# Swapping residues on a nanobody against a UPF0102 protein

The starting design was a 124-residue nanobody set against two helices, a strand and a neighboring loop of DCF89_09415, a UPF0102 protein from Flavobacteriales. Structures and changes in binding were all computed, and none was measured in the lab.

The target, possibly one domain of the full protein: MTRKSAHIAIGRKGEIIALEHLRRQGHEILTTNWRHGKGELDIVSTMDQFIIITEVKTRSDSKYGEPHEDVDNRKQELLEETAEAYVNENCIDLELRFDIISITLQPQLLIDHIEDAF

The starting nanobody, numbered sequentially rather than by an antibody scheme: EVQLVESGGGLVQPGGSLRLSCAASGRTDNIFAKGWYRQAPGKGRELVAGIVPVVDDKGYADSVKGRFTISRDNAKNTLYLQMNSLRPEDTAVYYCAFLKGLGGTVTYNDPDYWGQGTLVTVSS

In silico complex, binder last:
């Protein structure tokens, strides 16, 4: 008998995996899915005197192409503005770093963590 | 400091079933992913099935999809592989392995802990 389990959206799985990965690398997670204006920060963490903003890109299967690891200029500007709002709102005086985590789930798990991506 | 012991291998006829167990001991609370691998005579070791516990995400090699099921029992600290509809080409030594997942790239290609293996022979 197949037990009906709660469906977890691919993006939600990717976020959970990314959080576990960051914690194992030594990050302290501050918040997730933080919104300000038109922007959203996927994961906000701290490590080594940085505030680190991590964008998570998830692909369910490698046959659908690789997750794009680049973030275009307009998205970068929005993330930078949103991150600045975060640190100002929380009175944080640390440098910002922007990371990308790319996750492919099938046929086998693959995680690529790109530090200081832009 | 993690020890893995496989059991449940044996001789089975084509179409039959076996359930493999991997009993884990030691510090298993820092394991990122777990897998079953196999190595047929004269061939390299290949991933058969993997699981990422934090999201219960399961993946299978194409050759076993639909026939094999990976599962776990956290209370017994045991990983399972249910093998149904077995074929002669499934004959191999089966290994379980655990990954800590500490690098910037995480894949099933380089597990941190291996068991000793259990032989499965599928033959008439």
């Amino acid at each position: 008998m197949t037990r009906k389990s709660a469906h977890i959206a691919i993006g939600r799985k990717g976020e959970i995996i990314a959080l576990e990965h960051l914690r194992r690398q030594g990050h302290e997670i501050l918040t997730t899915n933080w919104r300000h204006g038109k922007g959203e920060l996927d994961i906000v963490s701290t490590m080594d005197q940085f505030i680190i903003i991590t964008e998570v890109k998830t692909r369910s299967d490698s046959k659908y192409g690789e997750p794009h690891e680049d973030v275009d200029n307009r998205k970068q500007e929005l993330l930078e503005e949103t991150a600045e709002a975060y640190v100002n709102e929380n009175c944080i005086d640390l440098e910002l770093r922007f990371d990308i985590i790319s996750i492919t789930l099938q046929p086998q798990l693959l995680i690529d963590h790109i530090e200081d991506a832009f | 400091e993690v020890q893995l012991v496989e059991s449940g291998g044996g001789l089975v006829q084509p179409g039959g079933s076996l359930r493999l167990s991997c009993a884990a001991s030691g510090r298993t609370d820092n394991i990122f992913a777990k897998g079953w691998y196999r190595q047929a005579p004269g061939k390299g070791r290949e991933l058969v099935a993997g699981i990422v516990p934090v999201v219960d995400d399961k993946g299978y090699a194409d050759s076993v999809k639909g026939r094999f099921t990976i599962s776990r029992d956290n209370a017994k600290n045991t990983l399972y592989l249910q093998m149904n509809s077995l074929r002669p080409e499934d004959t191999a030594v089966y290994y379980c392995a655990f990954l800590k997942g500490l690098g910037g790239t995480v894949t099933y290609n380089d597990p941190d802990y291996w068991g000793q293996g259990t032989l499965v022979t599928v033959s008439s």

CDR1 met the target's helical Arg24, with Phe32 resting between helix and strand. CDR2 covered the target's Lys13, Ile16 and Ile17 and reached its loop at Gln106, while framework Leu47 leaned on the target's Gln108. CDR3 touched the target's Gln25, then ran along its strand, pairing backbones with Ile111 and His113.

A script chose the swaps, all on the nanobody. Each mutant was built from, and compared with, the best design so far: the incumbent.

## 1. Gly103→Arg

Gly103, in CDR3, only grazed the target's His21 and Gln25. With arginine there, the mutant scored below the starting design, which stayed the incumbent.

Arg103 made the same faint contacts and added none. The loop may have given up glycine's compactness and backbone freedom for nothing in return.

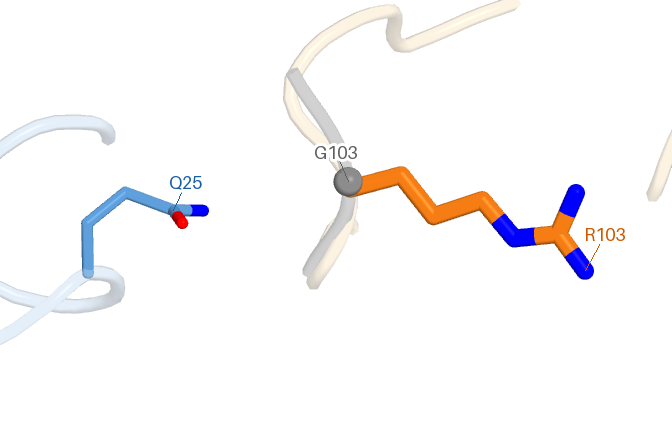
Gly103→Arg beside the target's Gln25, with the old side chain gray, the new one orange and target residues blue. Dashes in these pictures mark polar contacts in a single prediction; the description keeps to bonds found in a majority of the models.

## 2. Asp57→Gly

Asp57, in CDR2, formed a salt bridge with the target's Lys13. Replacing it with glycine was predicted to destabilize the complex severely, and the swap was dropped.

The mutant could not be placed reliably on the target. Glycine offers the lysine no carboxylate and can loosen a loop, so this charge pair probably helped anchor CDR2.

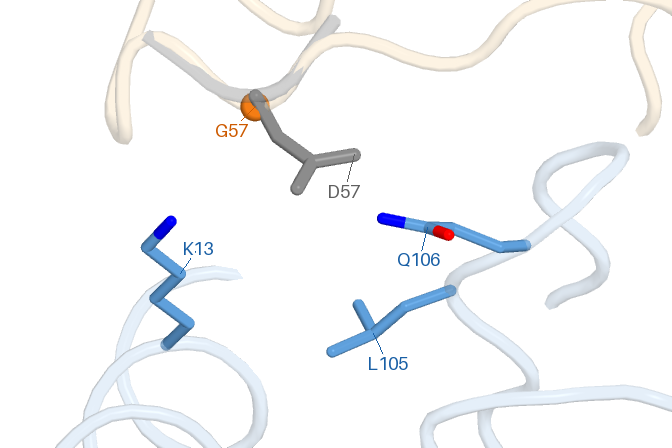
Asp57→Gly with the target's Lys13, Leu105 and Gln106.

## 3. Val106→Met

Val106, in CDR3, hydrogen-bonded backbone to backbone with the target's Ile111 and also packed against it. The methionine mutant was far inferior by the score and was set aside.

No dependable binding arrangement emerged. Valine is short and branches at its β-carbon, which suits an extended strand. A long, flexible methionine may have fitted poorly where the two backbones had to lie close.

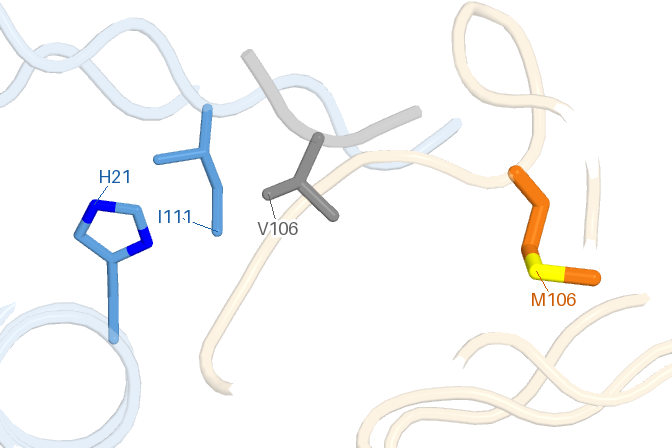
Val106→Met near the target's His21 and Ile111.

## 4. Phe32→Ile/Gly59→Arg/Leu102→Ile

Phe32 of CDR1 lay against the target's Glu20, Arg24, Leu109 and Ile111. Gly59 of CDR2 brushed the target's Gln106 and Pro107, and Leu102 of CDR3 hydrogen-bonded through its backbone to the target's Gln25. The triple mutant scored far below the incumbent, and none of it was kept.

Its position on the target was uncertain. Arginine could have crowded the target's loop, or either β-branched isoleucine could have reshaped its own CDR, but the three effects cannot be separated.

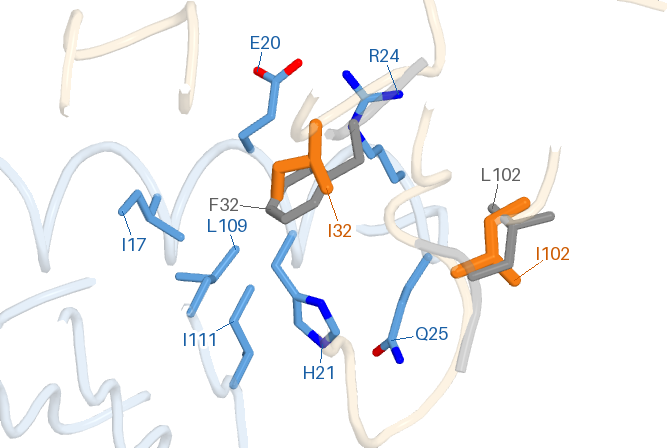
Phe32→Ile and Leu102→Ile among the target's Glu20, Arg24, Gln25, Leu109 and Ile111.

## 5. Val106→Leu

This mutant returned to Val106, the CDR3 residue paired with the target's Ile111. Leucine was predicted to destabilize the complex greatly, so valine remained.

As with methionine, the modelling found no convincing placement. Leucine is hydrophobic too, but it is larger than valine and branches one carbon farther out. Shape apparently mattered here, beyond simple greasiness.

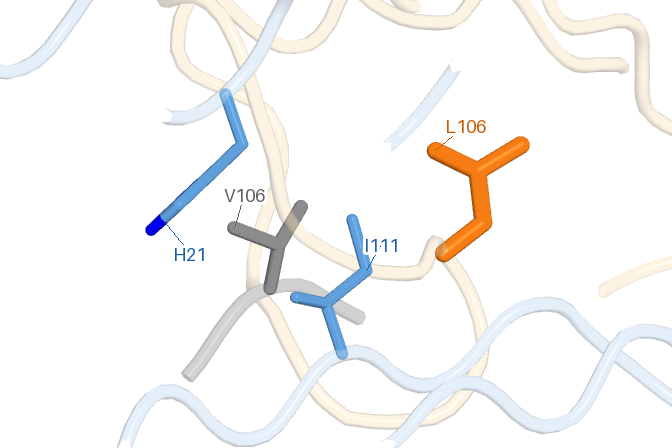
Val106→Leu alongside the target's His21 and Ile111.

## 6. Ile31→Tyr

Ile31, in CDR1, used its backbone to hydrogen-bond with the target's Arg24. By the score, the tyrosine mutant was much inferior, and the incumbent stood.

The complex had no trustworthy geometry. Tyrosine has the same backbone atoms, so the original contact does not explain the loss. Perhaps the bulky ring disturbed the loop shape that presented those atoms to the arginine.

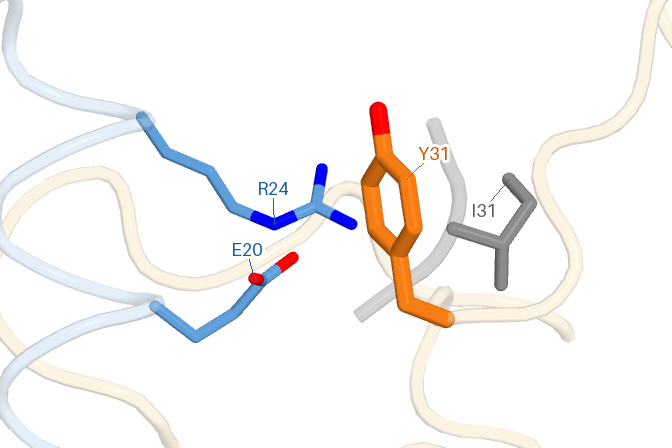
Ile31→Tyr next to the target's Glu20 and Arg24.

## 7. Phe32→Leu

The ring of Phe32 spanned the target's helix, at Glu20 and Arg24, and its Leu109 and Ile111. The leucine mutant scored above the starting design and became the incumbent.

Leu32 kept the two helix contacts and gave up the other two. Elsewhere, the nanobody's Val52 now packed against the target's Ile17, its Leu102 rested on Arg24, and its Gly101 backbone hydrogen-bonded to Gln25. The smaller side chain may have let neighboring loops settle closer to the helix. Isoleucine had been tried here only alongside other swaps, so its own effect remained unknown.

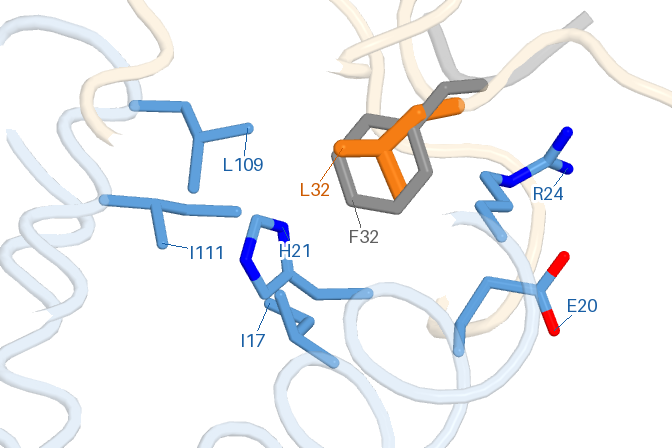
Phe32→Leu with the target's Ile17, Glu20, Arg24, Leu109 and Ile111.

## 8. Asp57→Lys

In the new incumbent, Asp57 still held its salt bridge to the target's Lys13. Reversing the charge put the mutant far below the incumbent by the score, and the swap was discarded.

No credible docked structure resulted. Lysine facing lysine would be expected to turn attraction into repulsion. Together with the glycine mutant, this suggested that the position needed a negative charge.

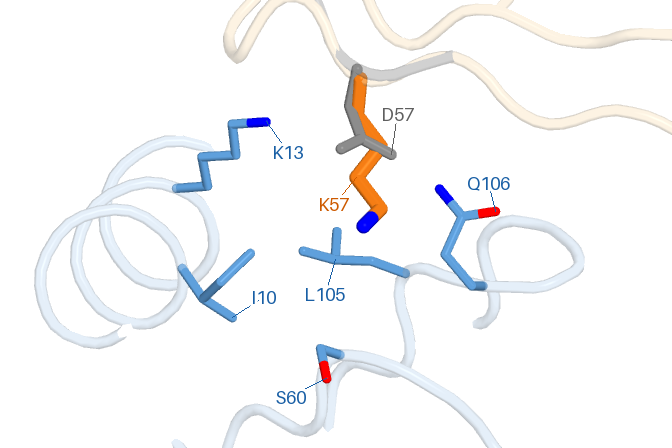
Asp57→Lys near the target's Lys13, Leu105 and Gln106.

## 9. Asp57→Glu

Here the same aspartate, partner to the target's Lys13, was lengthened by one methylene group. The swap was predicted to stabilize the complex, and it joined Leu32 in the incumbent.

Glu57 preserved the salt bridge, packed against the target's Leu105 and hydrogen-bonded to its Gln106. The extra reach probably let one side chain engage both helix and loop while supplying the charge that glycine and lysine lacked.

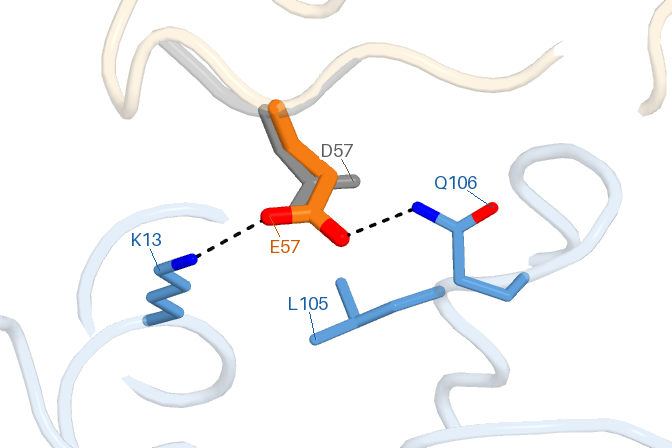
Asp57→Glu with the target's Lys13, Leu105 and Gln106.

## 10. Val106→Ile

Val106 still made both backbone and side-chain contact with the target's Ile111. Isoleucine, one carbon larger, proved inferior by the score and was not adopted.

Ile106 retained both interactions, but others disappeared. The nanobody's Leu32 left the target's Arg24, and Gly101 and Leu102 lost their backbone hydrogen bonds to the target's Gln25. β-branching may have preserved the strand pairing, which would explain a milder setback than with leucine or methionine, while the added bulk nudged the nanobody off the helix.

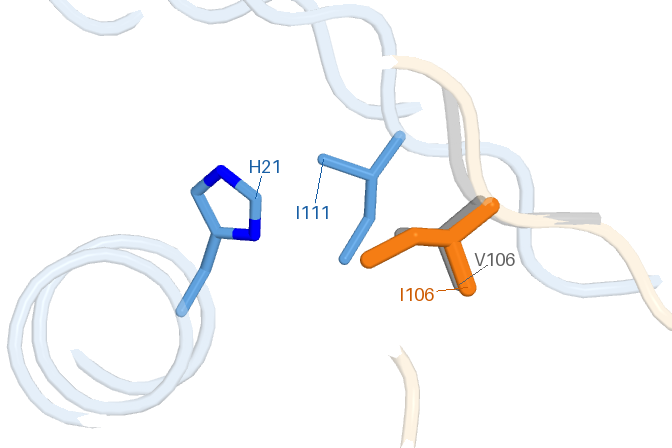
Val106→Ile beside the target's His21 and Ile111.

## 11. Ile31→Trp/Val52→Asn/Tyr108→Val

Ile31 made its backbone hydrogen bond to the target's Arg24. Val52 of CDR2 sat against the target's Ile17 and Leu109, and Tyr108 of CDR3 against its Gln108 and Leu109. Together, the swaps were predicted to destabilize the complex heavily, and all were dropped.

The nanobody had no well-defined position. Tryptophan echoed the earlier tyrosine at 31, asparagine brought a polar amide to a hydrophobic patch, and valine offered less surface than Tyr108. Any or all could have contributed.

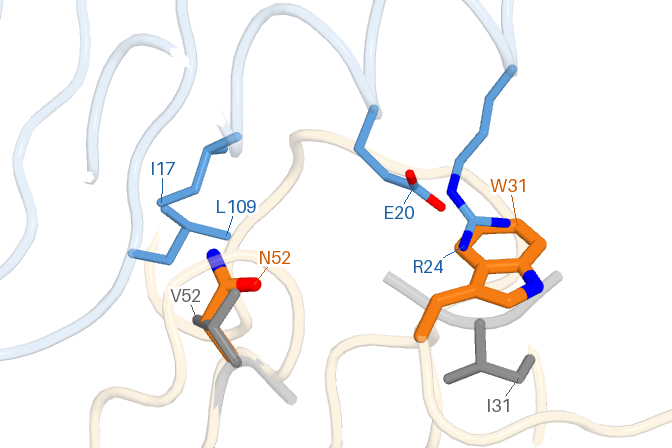
Val52→Asn and Ile31→Trp with the target's Ile17, Glu20, Arg24 and Leu109.

## 12. Ile31→Val/Lys58→Leu/Lys100→Phe

Ile31 and CDR2's Lys58 made backbone hydrogen bonds to the target's Arg24 and Gln106, respectively, while CDR3's Lys100 only skimmed Arg24. This mutant scored far below the incumbent and went no further.

Both hydrogen bonds survived, and Phe100 remained at the fringe of Arg24. However, the nanobody's Leu32 lost its packing on the target's Glu20, and Leu102 lost its packing on Arg24. A looser fit along the helix is plausible, though these changes hardly account for so large a drop or single out one swap.

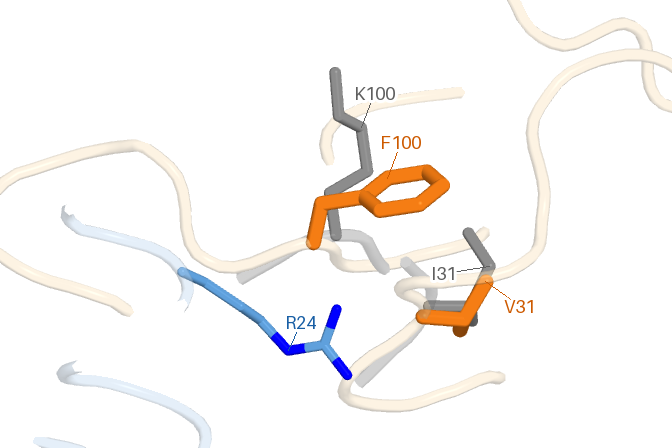
Ile31→Val and Lys100→Phe around the target's Arg24.

## 13. Lys34→Met/Val54→Ile/Gly104→Thr

Lys34 of CDR1 had no consistent contact with the target. Val54 of CDR2 touched the target's Ile16, and Gly104 of CDR3 paired backbones with its His113. The mutant was superior by the score, and all three swaps were carried forward.

Ile54 spread across the target's Ile16, Ile17 and Glu20, Thr104 kept the His113 pairing, and Met34 still had no steady partner. The nanobody's Lys100 gained a backbone hydrogen bond to the target's Arg24. In exchange, Leu32 lost its packing on the target's Glu20 and Arg24, and Gly101 lost its bond to Gln25.

Isoleucine may have covered the helix better, and threonine, which favors extended backbones, may have steadied the strand pairing. No swap was tested alone, so the credit belongs to the set.

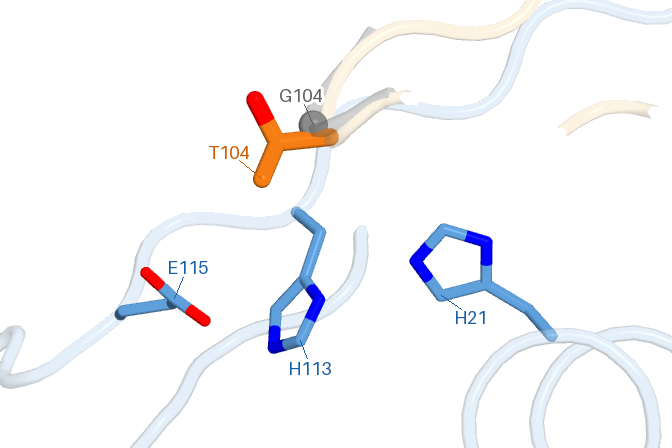
Gly104→Thr near the target's His21, His113 and Glu115.

## 14. Gly103→Ile

Gly103, now followed by threonine, still made only glancing contact with the target's His21 and Gln25. The isoleucine mutant fell far below the incumbent by the score, so glycine stayed.

Ile103 made a backbone hydrogen bond to the target's Gln25. The nanobody's Leu32 reached Leu109, its Leu47 met Pro107, and its Tyr37 hydrogen-bonded to Gln108. But Thr104 and Val106 lost their backbone pairing with the target's His113 and Ile111, and Tyr108 left Gln108.

The scattered gains apparently could not replace the strand pairing. Since arginine had also scored lower, CDR3 may need glycine here to turn from the helix onto the strand.

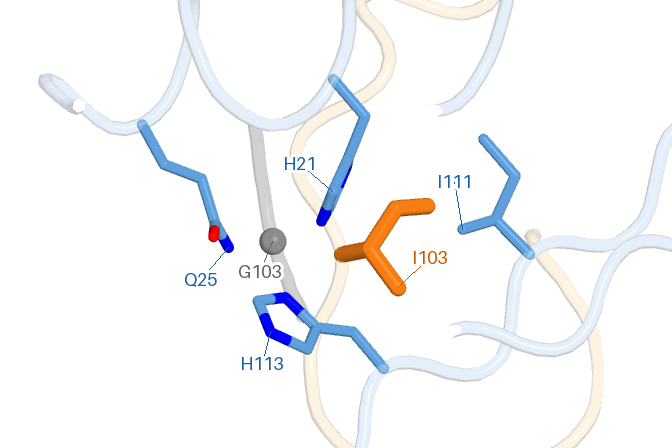
Gly103→Ile with the target's His21, Gln25, Ile111 and His113.

## 15. Thr105→Gln

Thr105, between CDR3's two strand-pairing residues, hydrogen-bonded to the target's Asp112. The glutamine mutant scored about level with the incumbent, which kept its place.

Gln105 traded that bond for packing against the target's Leu110. The nanobody's Leu32 regained contact with the target's Glu20, and the Gly101 backbone bonded to His21 and Gln25, while Leu102 lost its bond to Gln25. Gains and losses seem to have roughly cancelled.

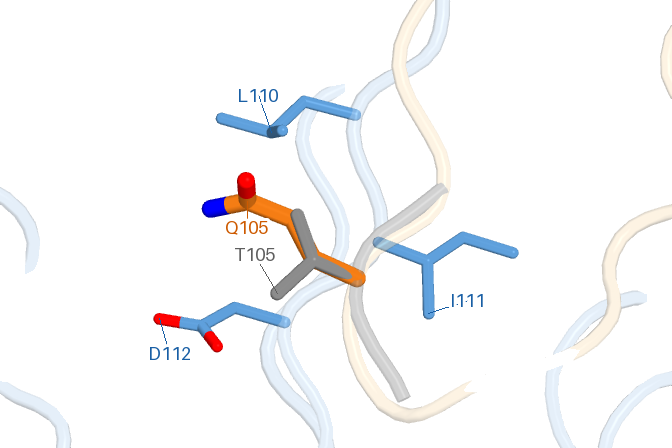
Thr105→Gln beside the target's Leu110, Ile111 and Asp112.

## The final design

The best design overall was mutant 13, carrying Phe32→Leu/Lys34→Met/Val54→Ile/Asp57→Glu/Gly104→Thr. It scored far above the start, with a confidently predicted interface.

Its sequence: EVQLVESGGGLVQPGGSLRLSCAASGRTDNILAMGWYRQAPGKGRELVAGIVPIVDEKGYADSVKGRFTISRDNAKNTLYLQMNSLRPEDTAVYYCAFLKGLGTTVTYNDPDYWGQGTLVTVSS

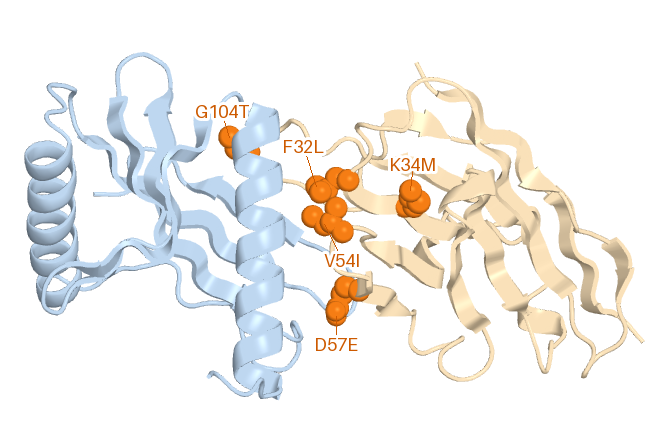
The final complex, with the target pale blue, the nanobody pale orange and side chains that differ from the start as orange spheres.

## What this target wants

The predictions favor a binder that pairs with the target's strand while covering the adjacent helices. In this nanobody, Thr104 and Val106 supplied the backbone pairing with the target's His113 and Ile111. Position 106 did best with small, β-branched valine and position 103 with glycine, while 105 accepted threonine or glutamine.

Opposite the target's Lys13, the predictions favor an acid at nanobody position 57, preferably glutamate, which also reached the target's loop. Aliphatic side chains at 52, 54 and 55 covered the target's Ile16 and Ile17, while Leu47 and Tyr108 met its loop around Gln108. Leucine was preferred to phenylalanine at 32. The target's Arg24 and Gln25 were held through the nanobody's backbone at 30, 31, 100 and 102, so loop shape probably matters there.

The predictions argue against removing or reversing the charge at 57, enlarging 106, replacing Gly103 or putting an aromatic ring at 31. They also disfavor extra contacts that come at the cost of the strand pairing.